The target is a tail assembly chaperone from unclassified Caudoviricetes, and the sequence shown may be only one domain of it.

Target sequence: MASRFKDFGSPAADKTVPLTFRLYGEDFHAVPSIQGKTLMGLVAESSAEDPGESAKMVLGFFDKVLLAESLVRFNELIDSKDKIVPAETLAEIVGWLVEEYSGRPEEQRED

Starting binder, a 93-residue minibinder: SLERDARKMRRVLDNTPPEQGGPWIAFAFFMALPKLDADPRVTKKELEEIRKARDDAKDSYLGAVAKGDSAAMKKALSDALDFLERLLKRLAQ

This is the structural model for those sequences.
Amino acid sequence: MASRFKDFGSPAADKTVPLTFRLYGEDFHAVPSIQGKTLMGLVAESSAEDPGESAKMVLGFFDKVLLAESLVRFNELIDSKDKIVPAETLAEIVGWLVEEYSGRPEEQRED
Amino acid sequence: SLERDARKMRRVLDNTPPEQGGPWIAFAFFMALPKLDADPRVTKKELEEIRKARDDAKDSYLGAVAKGDSAAMKKALSDALDFLERLLKRLAQ
């Protein structure tokens, strides 16, 4: 078999329904799918040994994935003096988004 | 619980191509570390070691992705999970 060519296939059928999460009673919507480059970039930017740099990565991920109206509202919420959103909550939301974007069928096996 | 989270990471590693499941595993591991930091049973040395183990695995994983080496991708993530699983087993007594 010739070894200098590989066809990585055609696009799968895209999801069209935005991901939705709720924070403090308000719904926020994110794009249904993201590029693999975006997921790989998130991994590359994270650092357990330098947590301060990871804060920029978390906030930048929301900029990339939230739909425009949700991003405006989300930024207003996280900048609020009245409703404090802990850093841990922001990271948990990103974790959920990453789980959804990574395709979830295998985590349902054996459960 | 962290133990449940670790089992889920292992299941994803075992049942998903590492190109697909790897980013989630790497990020899920990253998110487990603050929970370990908050646990008084975890020593400072153990925290330093597991933080380094996670970052080393991330770098090895990304290097393997650049080469298209799926076995190396899986090994990098598995080695980090082995470390996490050993620590959690110690904490469970």

Every structure and every effect on binding described here was computed from models, and none has been measured in the laboratory.

The first design took the starting binder as its parent and carried P23Q/F30L/Y61R. In the parent, P23 in binder helix 2 lay against target residues L39 and M40. F30, further along the same helix, covered S46, S47, A48, S54 and M57 of the target, while Y61 in helix 3 only grazed M40. P23Q/F30L/Y61R on the target: probable impairment, and a large one by prediction. The parent stayed as it was. The model gave no pose clear enough to read new contacts from. A likely reason is that the set replaced nonpolar or aromatic surface with a polar, a smaller and a charged side chain, but the three were never separated.

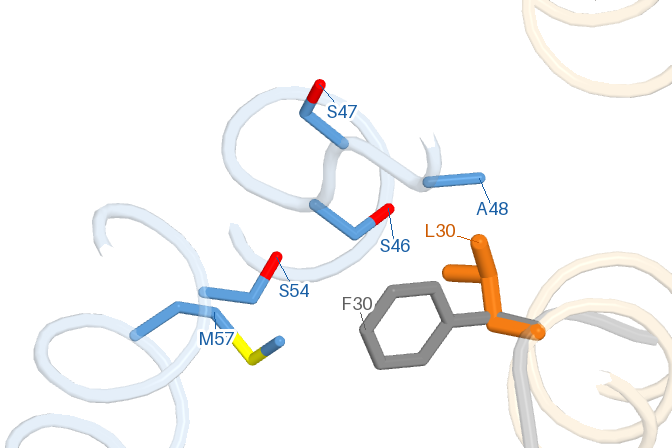
F30L in orange over the original F30 in gray, laid onto the earlier design's pose, with target residues S46, S47, A48, S54 and M57 in blue. Throughout, dashed lines are the polar contacts of just the one model drawn; the discussion ignores those that don't recur across predictions.

The next design made one substitution in the starting binder, P34R, near the end of helix 2. P34 had no steady contact with the target. The binder bearing P34R was predicted to underperform the parent by a wide margin, so proline stayed. Again the modelled pose was too uncertain to show what the arginine touched, and the contacts offered no explanation.

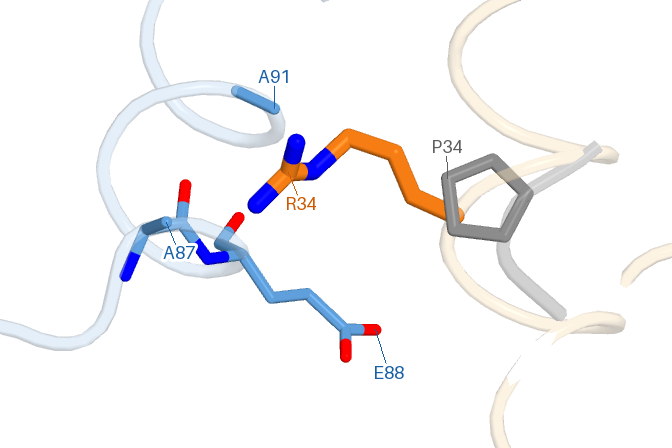
P34R, with target residues A87, E88 and A91 drawn.

L62F followed, also in the starting binder. L62 sits in helix 3, where it rested on V43 and A44 of the target. Engineered into the parent, the L62F mutation was predicted to preserve binding to the target, and it was not carried forward. F62 kept both contacts and added M40. Elsewhere the binder's A26 let go of V43, F27 exchanged G95 for V43, and L33 lost A48. The larger ring probably gained surface at one end of the interface while small losses at the other offset it.

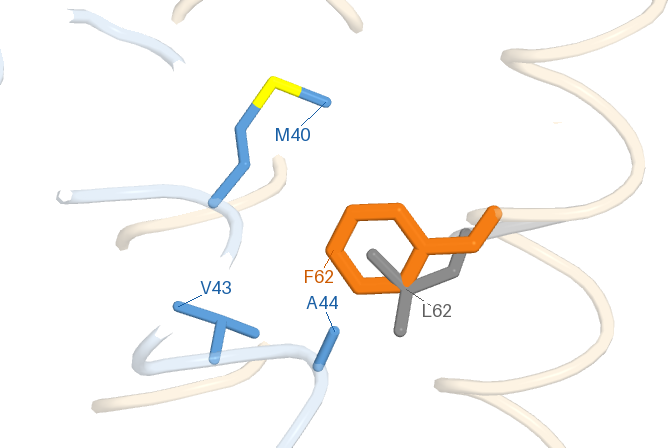
L62F, with target residues M40, V43 and A44 drawn.

The same L62F was then combined with R51A, still in the starting binder. R51, in helix 3, had lain against A48 of the target, and L62 against V43 and A44. R51A/L62F on the target: probable improvement, of clear size in the prediction. Both substitutions were carried forward, and this design became the parent. A51 merely brushed E49, while F62 again covered M40, V43 and A44. The binder's K35 formed a salt bridge with E88, M31 reached M57 and F27 reached S46, although F30 gave up S54 and M57. Since L62F alone had made no predicted difference, the gain depended on R51A, either by itself or together with F62. Why losing an arginine should help was not evident from the contacts.

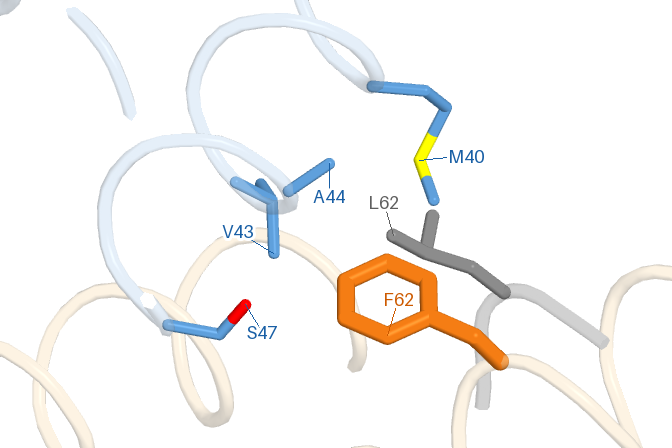
L62F from the R51A/L62F design, with target residues M40, V43, A44 and S47 drawn.

Q20L/A26F was tried in this new parent. Q20, at the start of helix 2, used its side chain to hydrogen-bond to the backbone of G103 on the target, and A26 touched V43 only lightly. The binder bearing Q20L/A26F was predicted to underperform the parent by a large margin, and neither substitution was kept. No reliable pose came out of the modelling. Leucine cannot make the hydrogen bond that glutamine made, and phenylalanine is far bulkier than alanine, so either change could be responsible.

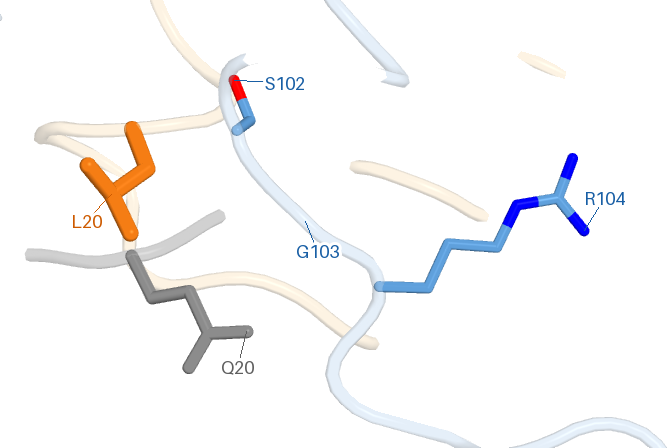
Q20L, with target residues S102, G103 and R104 drawn.

The next design carried P23G/K35L. P23 still lay against L39 and M40 of the target, and K35 held its salt bridge with E88. Engineered into the parent, the P23G/K35L pair was predicted to loosen binding to the target severely, and the parent was unchanged. The pose was too uncertain to list contacts. Glycine has no side chain to cover L39 and M40, and leucine has no charge to pair with E88. Either loss may have mattered, and the pair does not say which.

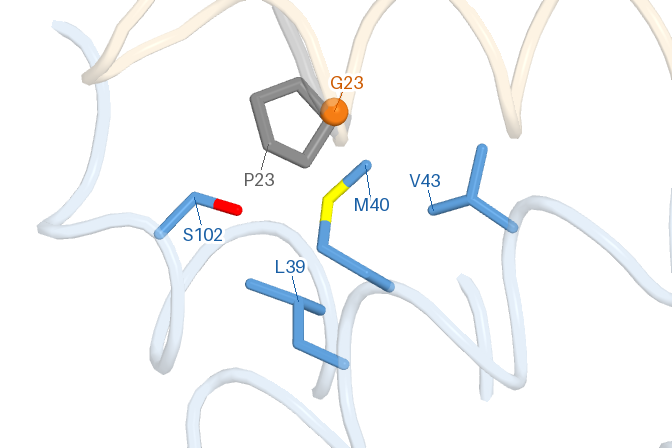
P23G laid onto the earlier design's pose, with target residues L39, M40, V43 and S102 drawn.

V12A tested helix 1, where V12 leaned on P105 in a target loop. V12A on the target: probable wash, by prediction. Valine stayed in the parent. A12 had no steady contact with the target, so the small nonpolar contact with P105 was probably worth little in this setting.

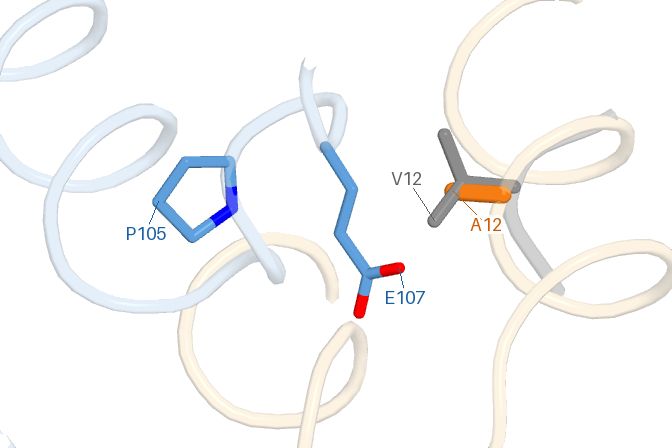
V12A, with target residues P105 and E107 drawn.

P34R then came back, this time in the parent carrying R51A and L62F. As before, P34 touched nothing on the target steadily. The binder bearing P34R was predicted to outperform the parent clearly, and R34 was carried forward. Its side chain hydrogen-bonded to the backbone of E45, S46, A48 and D50 and to S54, and also rested on S46. The binder's R54 picked up S47, while V12 lost P105. A long, positively charged side chain able to form several hydrogen bonds probably suits this polar stretch, which also contains acidic residues. The same substitution had been predicted to be very damaging in the starting binder, so its value seems to depend on its surroundings. Removing the positive charge of R51 may have helped, but F62 had changed as well.

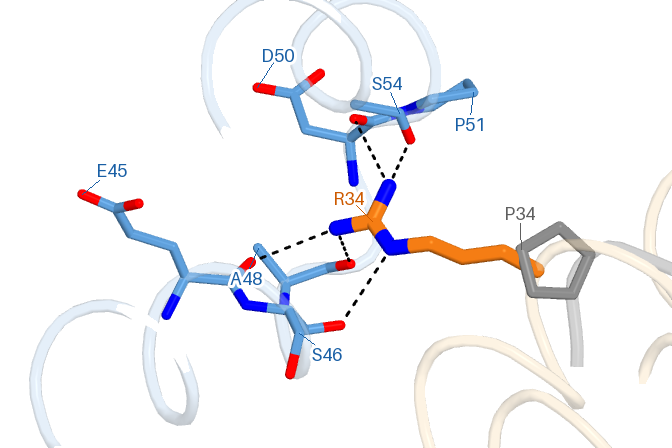
P34R in the parent carrying R51A and L62F, with target residues E45, S46, A48, D50, P51 and S54 drawn.

E48K reversed a charge in helix 3, at a position with no steady target contact. Engineered into the parent, the E48K mutation was predicted to preserve binding to the target, and glutamate stayed. K48 did not reach the target either, and the only contact gained was between V12 and P105. A side chain that stays clear of the target would be expected to have little effect.

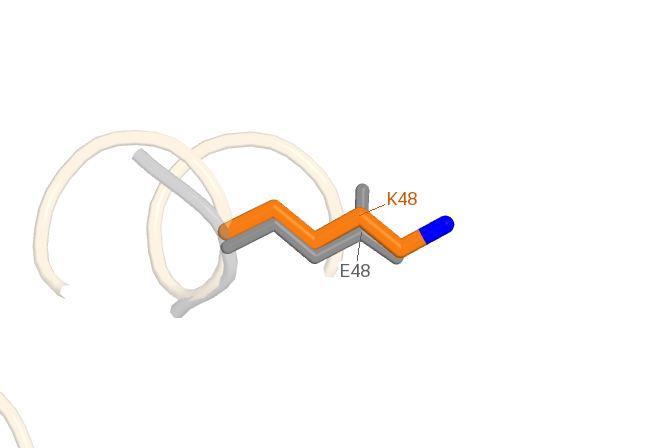
E48K, with no target residue close enough to be drawn.

F62M/A66D returned to helix 3. F62 covered M40, V43 and A44 of the target, whereas A66 had no steady contact. F62M/A66D on the target: probable impairment, predicted to be large. The parent kept F62 and A66. No dependable pose was available for comparison. Leucine at 62 had been predicted to do about as well as phenylalanine in the starting binder, so losing the ring is not an obvious culprit. The new negative charge at 66 may have disturbed a largely nonpolar surface, but the two changes were not tested apart.

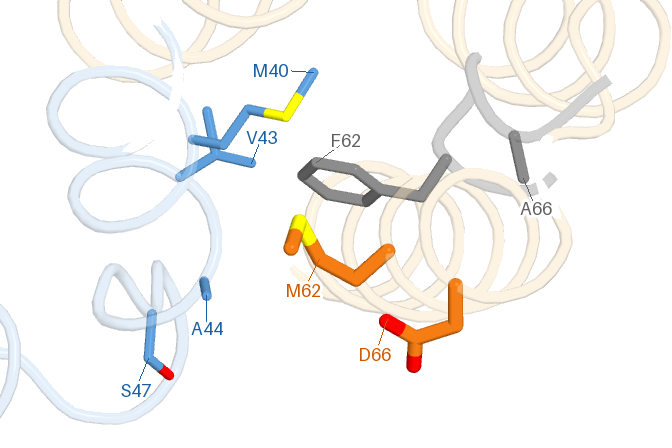
F62M/A66D, with target residues M40, V43, A44 and S47 drawn.

F27Y/F30N altered two aromatic residues of helix 2. F27 lay against L42, S46, V94, G95 and V98 of the target, and F30 against S46 and S47. The binder bearing F27Y/F30N was predicted to underperform the parent by a large margin, and both phenylalanines stayed. The new contacts could not be read with any confidence. Tyrosine adds a polar hydroxyl and asparagine removes a ring, so a loss of nonpolar contact is plausible, though its source is unresolved.

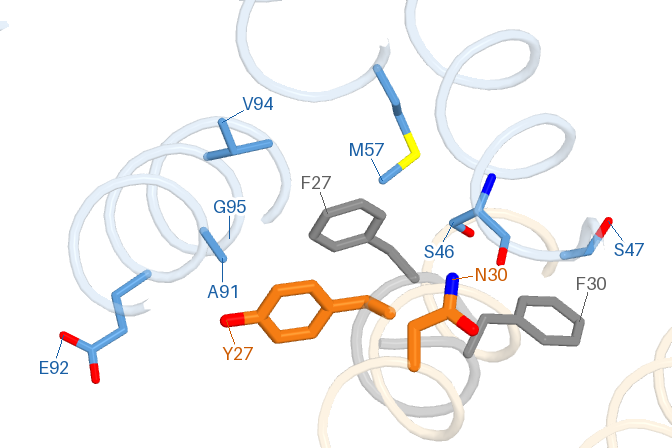
F27Y/F30N laid onto the earlier design's pose, with target residues S46, S47, M57, A91, E92, V94 and G95 drawn.

F27W/M31E/K35R changed three residues along helix 2. F27 had the contacts just described, M31 touched M57 of the target, and K35 was paired with E88. Engineered into the parent, the F27W/M31E/K35R set was predicted to loosen binding to the target severely, and none of it was kept. Here the pose could be read. W27 held L42, V94 and G95 but lost S46 and V98, E31 only skimmed A91, and R35 had no steady contact. R34 also lost its hydrogen bond to the backbone of E45. Putting a charged glutamate where methionine had met M57 is one likely cost, but the other two changes may have contributed.

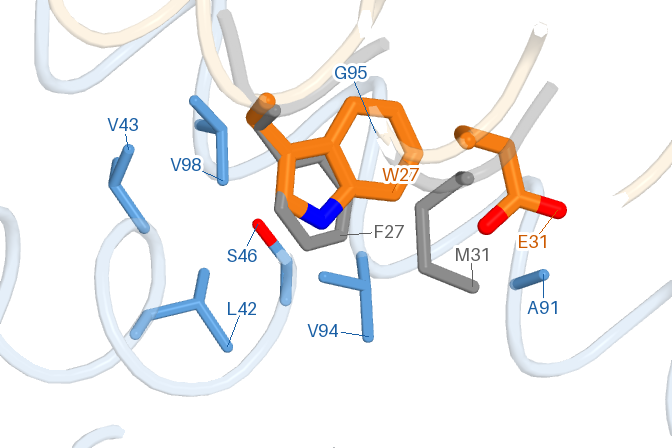
F27W/M31E, with target residues L42, V43, S46, A91, V94, G95 and V98 drawn.

W24F was tried alone. In the parent, the W24 side chain hydrogen-bonded to the backbone of G95 and lay against V98 and E99 of the target. W24F on the target: probable wash, by prediction. Tryptophan stayed. F24 kept only E99, because phenylalanine cannot replace the hydrogen bond. That bond therefore seemed to add little to the predicted binding.

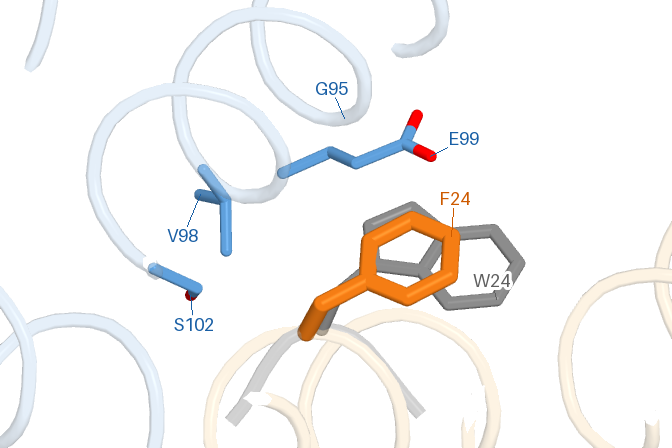
W24F, with target residues G95, V98, E99 and S102 drawn.

Q20H/F27I came next. Q20 now made only slight contact with S102, G103 and R104 of the target, while F27 still covered L42, S46, V94, G95 and V98. The binder bearing Q20H/F27I was predicted to underperform the parent by a large margin, so both original residues stayed. H20 touched S102 lightly, and I27 met L42, V43 and V98 but lost S46, V94 and G95. The salt bridge between the binder's R54 and the target's E49 also disappeared. Isoleucine lacks the flat aromatic ring, which probably reduced coverage, although Q20H was not tested separately.

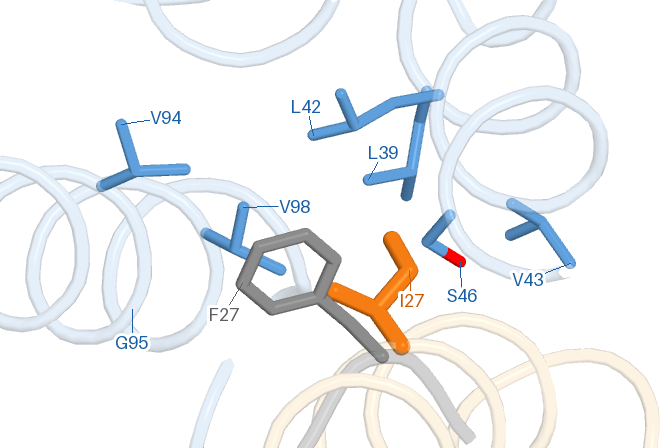
F27I from the Q20H/F27I design, with target residues L39, L42, V43, S46, V94, G95 and V98 drawn.

V12A/Q20E/W24F brought back two earlier substitutions alongside a new one. V12 now only grazed Q108 of the target, Q20 lightly touched S102, G103 and R104, and W24 had its G95, V98 and E99 contacts. Engineered into the parent, the V12A/Q20E/W24F set was predicted to tighten binding to the target clearly, and all three were carried forward. A12 rested on P105 and E106, and F24 on V98, E99 and P105, while E20 only brushed S102. The binder's K8 and R11 both reached E106, though R54 lost its salt bridge with E49. Closer contact with the loop at P105 and E106 may explain the gain. V12A and W24F had each been predicted neutral alone, V12A in an earlier parent, so Q20E or the combination made the difference.

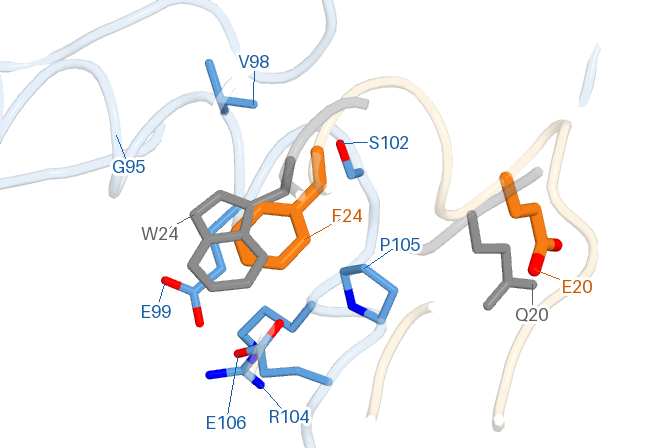
W24F/Q20E from the three-substitution design, with target residues G95, V98, E99, S102, R104, P105 and E106 drawn.

R4E reversed a charge in helix 1, at a position with no steady target contact. R4E on the target: probable impairment, of clear size in the prediction. Arginine stayed. E4 did not touch the target either, but K8 and R11 lost E106, and A12 lost P105. A negative charge on the helix that faces E99 and E106 probably weakened the attraction there.

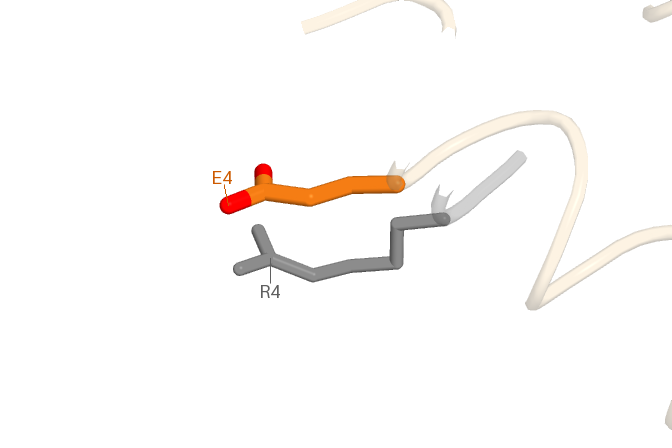
R4E, with no target residue close enough to be drawn.

The best design overall was therefore the one carrying V12A, Q20E, W24F, P34R, R51A and L62F, with a large predicted improvement over the starting binder.

Final binder: SLERDARKMRRALDNTPPEEGGPFIAFAFFMALRKLDADPRVTKKELEEIAKARDDAKDSYFGAVAKGDSAAMKKALSDALDFLERLLKRLAQ

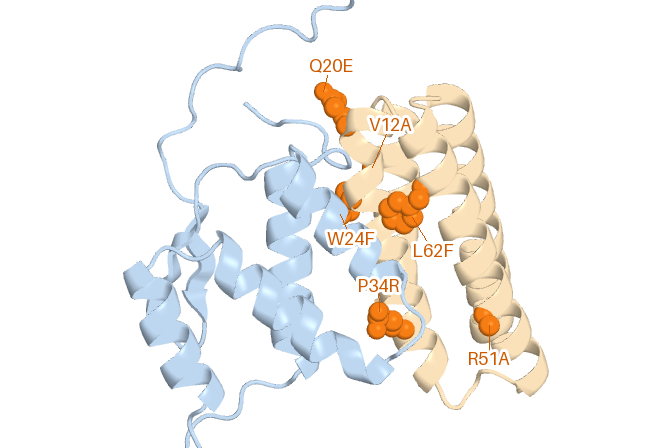
The whole final complex, with the target in pale blue, the binder in pale orange and the side chains that differ from the start as orange spheres.

For this target, the predictions favor a nonpolar helix 2 as the core of the interface. F27 should stay phenylalanine, since tyrosine, tryptophan and isoleucine all appeared in much weaker designs, though always with other changes. With the same caution, F30 is best kept over S46 and S47, P23 over L39 and M40, and M31 near M57 without a charge. Position 24 accepts either tryptophan or phenylalanine, and position 26 is safest small.

In helix 3, position 62 needs a nonpolar side chain against M40, V43 and A44. Leucine and phenylalanine were predicted to be equivalent in the starting binder, and methionine remains unresolved. Arginine at 34 is favored for the polar stretch from E45 to S54, but only alongside R51A and L62F, because it was predicted to be harmful without them.

Around P105 and E106, the predictions favor a small nonpolar residue at 12 and positive charge from K8 and R11, with no acidic residue at 4. Glutamate at 20 worked within a favorable set, while leucine and histidine appeared only in poor ones. Above all, avoid polar or charged replacements in the nonpolar core, and retest a substitution when its neighbors change.